Scientist: The target is a restriction endonuclease type IV Mrr domain-containing protein from Clostridia: MGEVTRILAALKTVRPSPTCEEYDLHHLVAQALEKAGIPFTHEAHLEKGARIDFLAGTIGIEVKKRAARATIMKQIGRYLDSASVSCLIVATRHGVDLPAKLHGKPVYTVCLSRNWGIAI

The starting antibody Fv, numbered sequentially along each chain, is: VH: EVQLVESGGGLVQPGGSLRLSCVASGFTFSDYGFNWVRQAPGKGLEWLSYIDDDSRDIYYADSVKGRFTISRDNAKNSMYLQMNSLRAEDTAVYYCVRDLPLETELSEEDTENSWGQGTLVTVSS VL: DIVMTQSPLSLPVTPGEPASISCRSSQSFGPVLAKFIDWYLQKPGQSPQLLIYLLSKRASGVPDRFSGSGSGTDFTLKISRVEAEDVGVYYCMQAYDNPTFGQGTRLEIK

Modelled complex:
Amino acid sequence: MGEVTRILAALKTVRPSPTCEEYDLHHLVAQALEKAGIPFTHEAHLEKGARIDFLAGTIGIEVKKRAARATIMKQIGRYLDSASVSCLIVATRHGVDLPAKLHGKPVYTVCLSRNWGIAI
Amino acid sequence: EVQLVESGGGLVQPGGSLRLSCVASGFTFSDYGFNWVRQAPGKGLEWLSYIDDDSRDIYYADSVKGRFTISRDNAKNSMYLQMNSLRAEDTAVYYCVRDLPLETELSEEDTENSWGQGTLVTVSS
Amino acid sequence: DIVMTQSPLSLPVTPGEPASISCRSSQSFGPVLAKFIDWYLQKPGQSPQLLIYLLSKRASGVPDRFSGSGSGTDFTLKISRVEAEDVGVYYCMQAYDNPTFGQGTRLEIK
């Protein structure tokens, strides 16, 4: 998708410091999306009380300092069950391996720490 | 070195309540999610609950949902389990367990032993 | 819930010999999801400790005689040469959904 590609490109400009907390990561992501001219809702409400970090059109973005092993699949599955979400981008400080599809919808991953290795 | 120390176990009657605490040291507490896991005497392991680093995502096993409440206080490096409406089948050693991150590149600290010593809860008339 | 079934439940081993513990899941895992399989060791009188994570990676301080593998519904922990310090109960665990553990395999020196 062209819009997903634009969002992924924006996220690749995010350069978190080693001491960034999850709140700081949200701020950096918001700035990157704004700079790229991508409209979004921060802390978007979904069905059944679920709340996703960012929603840009129907593209969900979840930002985590660390992916939780015990519950990550349940969390992202809940977002993908929403009719408001057509695909999900999971942005974490360090890389994770997630299925490319879950609940019939695409899943993308971004390793924010790897961005330091990219000359910009 | 990672250290997790549970406390608050003891003897309680059926229908009673108990609050378990877990105090952590040797790592940045706010970087991790946490689990409660129990082991009935002579039995295997049962996962009970999870809380993420900022208390936004909380999950429970069906066996304890509605009776147990997990919480954390990052300023005190502490996690808690409030147990209400206790039953005989809740008799177990309760472990505080630091969640293992899913990242493909983990540090030695991330994979260090991260279970507490456990605290015994006995529910008996 | 995903059921994890271990075999054998009791495993007497002569020191220096290899050992193998099987874990079968009630749900098939593809290659990415198989990385949600971990192994724990509970030595006598101790709490469990992480042994293998992400299917095949050894936790900090775990000797290279321990290895994990598997795919689909079948997962295996192998010990190439059992030592006396390896006695205890071994648990497989899946973290794909609400975590569930196998019943445990008690490894004893005979």

Every structure here, and every gain, loss or tie in binding, is computed rather than measured.

The first round makes heavy Y32F and Y59N. Tyr32 grazes target Arg66, and Tyr59 rests against target Thr71 and Lys74. Would this variant lose its grip?

Colleague: No, its predicted grip stays about the same. Phe32 settles against Arg66, while Asn59 keeps Thr71 but loses Lys74. Heavy Asp57 also loses its bonds to target Lys64 and Gln75, so gains and losses may cancel. The starting design remains the template, the best so far.

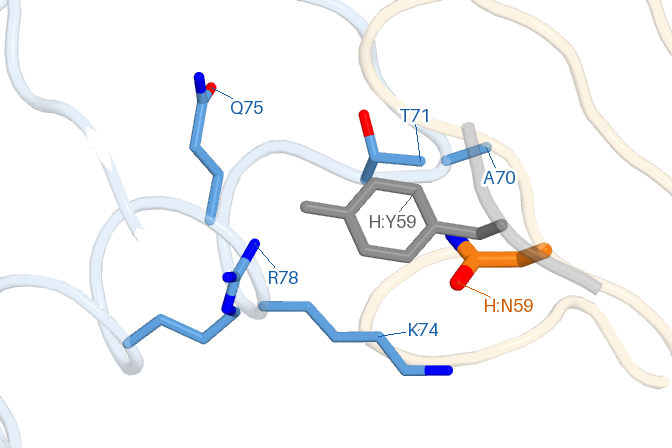
Heavy Y59N near target Thr71 and Lys74, with the old side chain gray, the new one orange and target residues blue. Here and below, any dashes link polar atoms that lie close in one sampled model; some don't hold up in repeat predictions, and the text doesn't count them.

Scientist: Heavy Asp99 hydrogen-bonds to the backbone of target Arg69 and Ala70. Heavy Glu103 forms a salt bridge with target Arg66 and touches His94. Rate D99E with E103D: helps, hurts or neutral?

Colleague: It helps greatly in the prediction and becomes the template. The longer Glu99 keeps both bonds and adds contact with target Ala68 and Arg69. The shorter Asp103 gives up the salt bridge, but nestles against target Arg66, Ala67 and His94 and bonds to the Ala67 backbone. The new lengths probably fit this loop better, though this round cannot divide the credit.

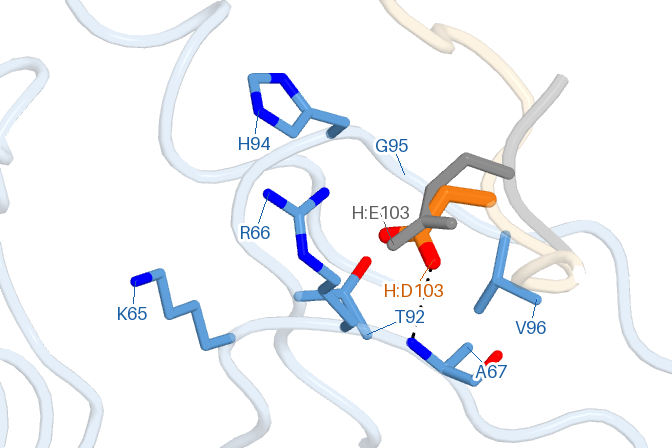
Heavy E103D near target Arg66, Ala67 and His94.

Scientist: Heavy Leu102 touches target Ala67, Arg69 and Val96. Heavy Glu105 pairs with target Arg114 and shares a backbone hydrogen bond with His94. Does L102F with E105N bind more tightly or more loosely?

Colleague: More tightly, as modelled, so both changes carry forward. Phe102 meets the same residues, perhaps filling the space better with its ring. Asn105 loses the salt bridge but keeps the backbone bond, lies against His94 and adds a side-chain bond to its backbone. Either change could be responsible.

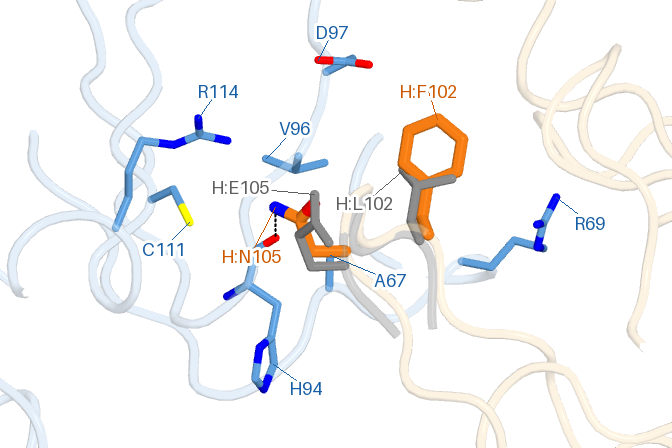
Heavy L102F and E105N near target Ala67, Arg69, His94, Val96 and Arg114.

Scientist: Light Phe36 lies against target Arg69 and Met73. Tell me if F36I compromises binding.

Colleague: Yes, predicted binding suffers badly, and the template stays. Ile36 makes no lasting target contact, and heavy Glu99 and Asn105 each lose a bond to the target backbone. The smaller, branched side chain probably cannot reach the surface that the ring covers.

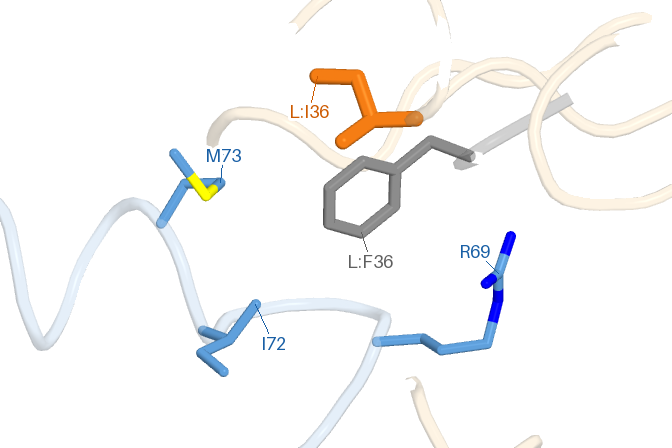
Light F36I near target Arg69, Ile72 and Met73.

Scientist: Heavy Leu100 touches target Arg69 and bonds to it through its own backbone, while heavy Asp103 bonds to target Ala67. Hypothetically, would L100G with D103P make binding worse or better?

Colleague: Far worse, by prediction, so neither is kept. The variant cannot be placed reliably, leaving no contacts to interpret. Glycine adds flexibility, while proline restricts the backbone and lacks the carboxylate, so either might disrupt the CDR-H3 loop.

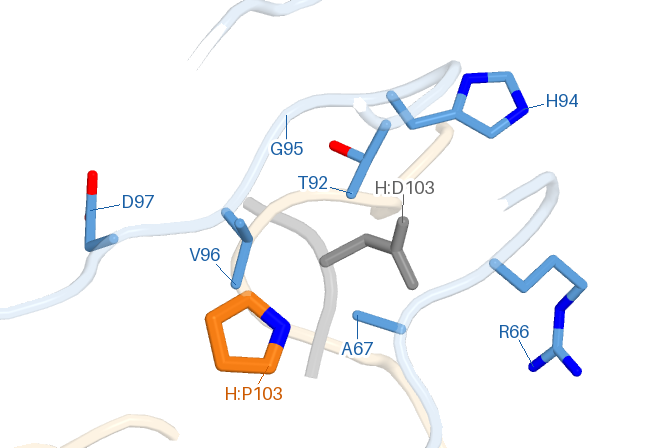
Heavy D103P laid onto the template's pose, near target Arg66, Ala67 and His94.

Scientist: Heavy Glu99 holds the backbone of target Arg69 and Ala70. If E99Y were made, would the grip loosen?

Colleague: Yes, it is expected to loosen sharply, so Glu99 stays. No trustworthy bound arrangement emerges. A bulky ring probably suits this spot poorly compared with a carboxylate that accepts backbone hydrogen bonds.

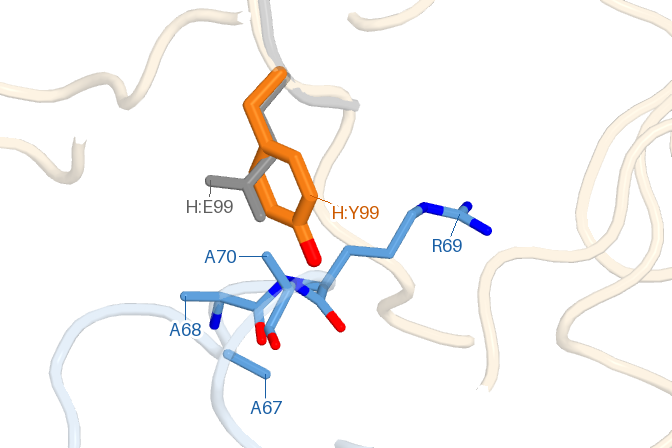
Heavy E99Y laid onto the template's pose, near target Ala68, Arg69 and Ala70.

Scientist: Heavy Asp103 sits against target Arg66, Ala67 and His94, and light Val32 against target Asp97, Leu98 and Pro99. How do you rate heavy D103E with light V32I?

Colleague: The pair hurts predicted binding and is dropped. Ile32 touches the same residues as valine. Glu103 extends to target Gly95, and its hydrogen bond moves from the Ala67 backbone to that of His94. That shift may be the cost, but the changes are not separated here.

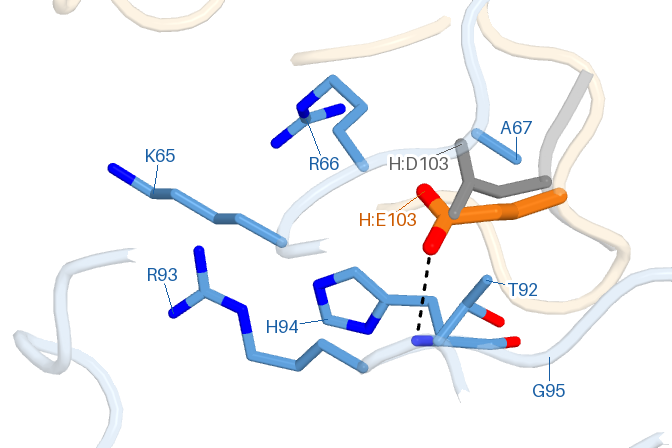
Heavy D103E near target Arg66, Ala67, His94 and Gly95.

Scientist: Heavy Asp31 forms a salt bridge with target Lys65, and heavy Leu100 contacts target Arg69. Is binding tighter or looser with D31T and L100I?

Colleague: Neither; it is computed to be about the same, and the template stands. Ile100 preserves both the contact and the backbone bond with Arg69. Thr31 loses the salt bridge and only brushes target Arg66, which suggests that the Lys65 pairing is dispensable.

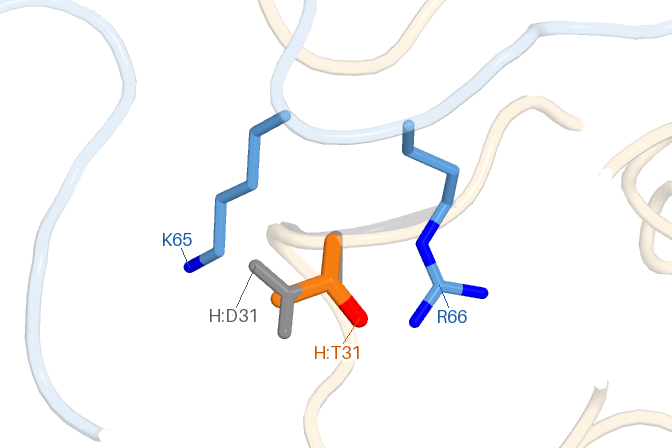
Heavy D31T near target Lys65 and Arg66.

Scientist: Heavy Leu100 rests on target Arg69, while light Asn98 hardly reaches target Lys74. Do heavy L100F and light N98Y compromise binding?

Colleague: Yes, severely in the prediction, and both are discarded. Either new ring might crowd the interface, but the variant's position is too uncertain to tell.

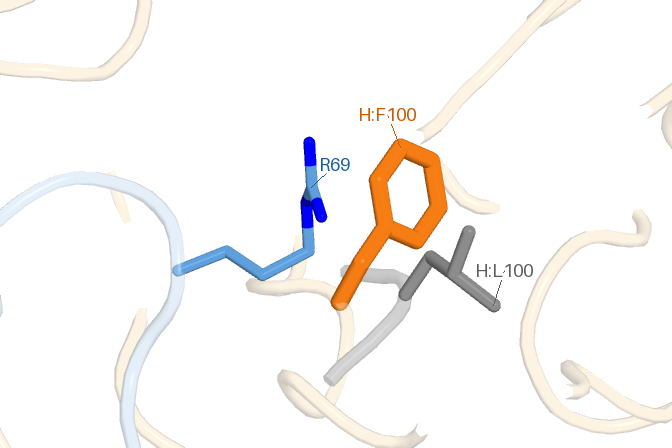
Heavy L100F near target Arg69.

Scientist: Heavy Asp110 only skims target Arg66. Would D110E make binding worse or better?

Colleague: Better, as modelled, and this becomes the template. Glu110 forms a salt bridge with Arg66, probably because the extra methylene brings its charge within reach. Heavy Asp31 also gains a salt bridge to that arginine, and heavy Tyr32 a hydrogen bond.

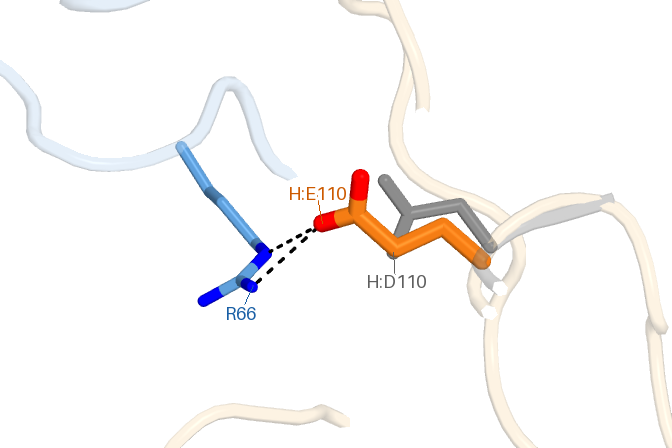
Heavy D110E near target Arg66.

Scientist: Light Asp38 forms a salt bridge with target Arg69. Would D38K lose grip?

Colleague: Yes, the predicted grip is far looser, so Asp38 stays. There is no dependable picture of the complex, but reversing the charge likely turns attraction to Arg69 into repulsion.

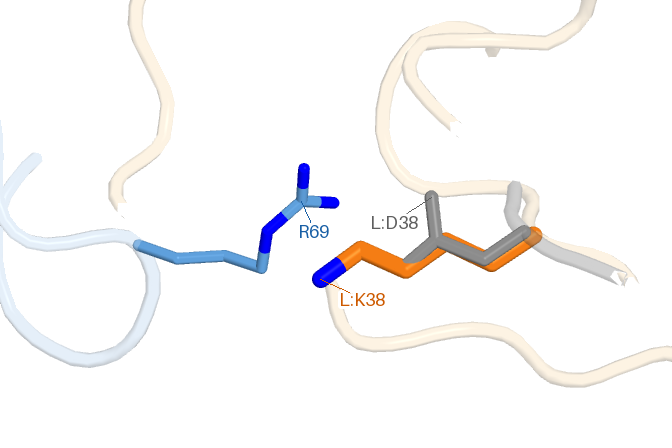
Light D38K laid onto the template's pose, near target Arg69.

Scientist: Heavy Tyr50 touches target Ala70 and Thr71, and light Phe36 covers target Arg69 and Met73. Does heavy Y50F with light F36L help, hurt or do neither?

Colleague: It hurts computed binding greatly, and the template holds. Phe50 keeps its contacts, but Leu36 loses Met73 and scarcely meets Arg69. Heavy Leu100 also loses its bond to Arg69, although some contacts appear elsewhere. Given F36I, the missing light-chain ring is the likelier cause, but Y50F is untested alone.

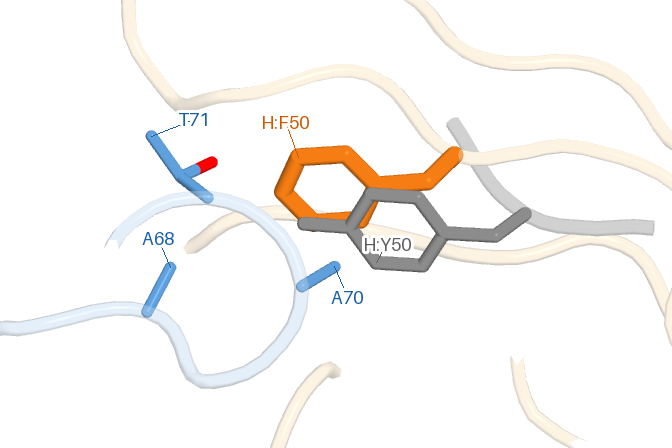
Heavy Y50F near target Ala68, Ala70 and Thr71.

Scientist: Heavy Glu99 bonds to the target backbone at Arg69 and Ala70, and heavy Asp103 at Ala67. Does E99D with D103Q bind more tightly or more loosely than the template?

Colleague: Much more loosely, by prediction, so neither carries forward. Asp99 retains only the Ala70 bond, and Gln103 only touches target His94. Heavy Leu100 and Pro101 lose their backbone bonds to Arg69 too, suggesting that the loop as a whole sits less well.

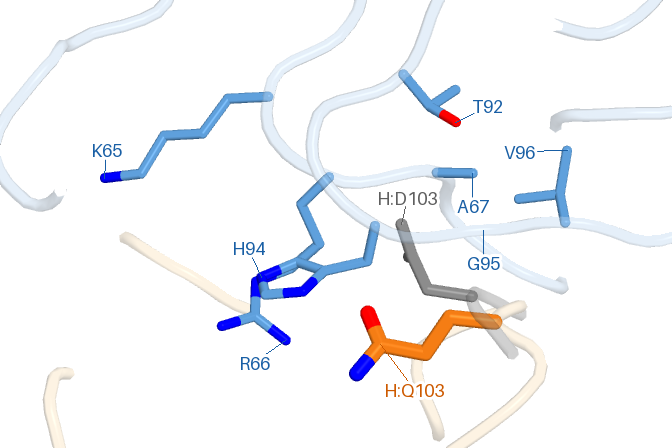
Heavy D103Q near target Arg66, Ala67 and His94.

Scientist: Heavy Asp103 lies against target Arg66 and Ala67, bonding to the latter. Tell me if D103E alone compromises binding.

Colleague: Yes, the predicted loss is large, and Asp103 stays. Glu103 again bonds to the backbone of target His94 instead of Ala67, and heavy Tyr32 loses its bond to Arg66. Glutamate touches more of the target and has the same charge, so the placement of the carboxylate probably matters most.

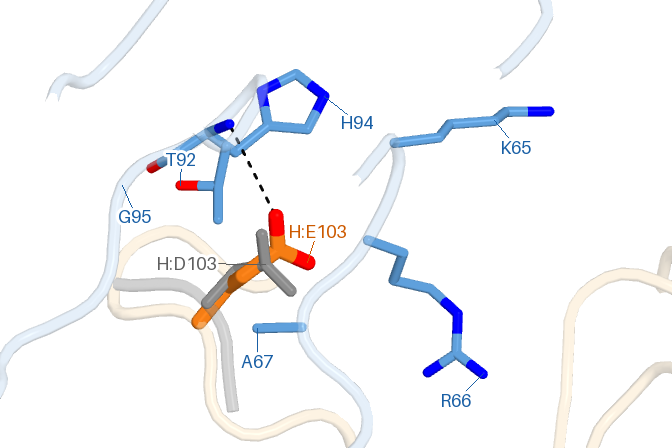
Heavy D103E near target Arg66, Ala67, His94 and Gly95.

Scientist: Heavy Pro101 touches target Arg66 and bonds through its backbone to Arg69, while heavy Glu110 pairs with Arg66. Would P101G with E110D be worse or better?

Colleague: Worse in the prediction, leaving the template unchanged. Gly101 keeps the backbone bond but loses Arg66, and Asp110 has no stable target contact. Heavy Asp31 and Tyr32 also lose their bonds to Arg66. Undoing D110E plausibly contributes, while glycine's share is unclear.

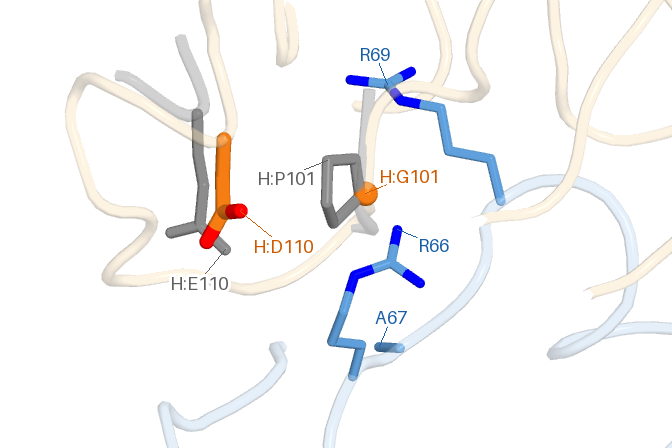
Heavy P101G and E110D near target Arg66, Ala67 and Arg69.

Scientist: Which design is best overall?

Colleague: The one carrying heavy D99E, L102F, E103D, E105N and D110E. It is predicted to bind far better than the start, with a confidently modelled interface. Its sequence is: VH: EVQLVESGGGLVQPGGSLRLSCVASGFTFSDYGFNWVRQAPGKGLEWLSYIDDDSRDIYYADSVKGRFTISRDNAKNSMYLQMNSLRAEDTAVYYCVRELPFDTNLSEEETENSWGQGTLVTVSS VL: DIVMTQSPLSLPVTPGEPASISCRSSQSFGPVLAKFIDWYLQKPGQSPQLLIYLLSKRASGVPDRFSGSGSGTDFTLKISRVEAEDVGVYYCMQAYDNPTFGQGTRLEIK

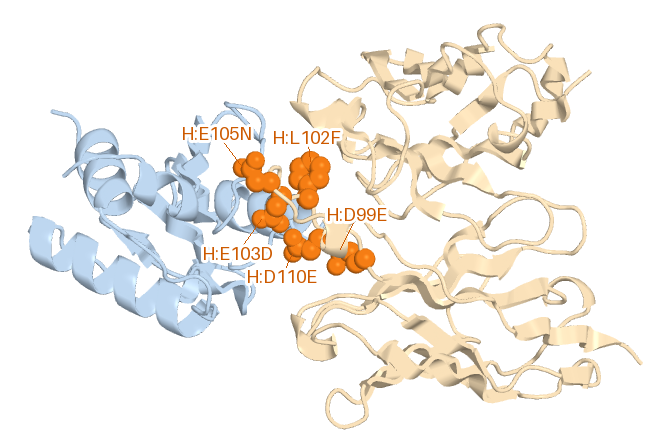
The whole final complex, with the target pale blue, the binder pale orange and side chains that differ from the start as orange spheres.

Scientist: What does this target want from a binder?

Colleague: The predictions favor a CDR-H3 that hydrogen-bonds to the target backbone around Ala67 to Ala70 and His94 to Gly95. They favor acids of particular lengths: glutamate at heavy 99, aspartate at heavy 103, and glutamate at heavy 110 to reach target Arg66. Heavy Phe102 and Asn105 are favored as a pair. Around target Arg69, they favor an acid at light 38, an aromatic ring at light 36 that also covers target Met73, and leucine or isoleucine at heavy 100.

They argue against a positive charge at light 38, smaller aliphatic side chains at light 36, tyrosine at heavy 99 and longer side chains at heavy 103. Glycine at heavy 100 or 101, phenylalanine at heavy 100 and proline at heavy 103 also look risky, though each appears only alongside another change.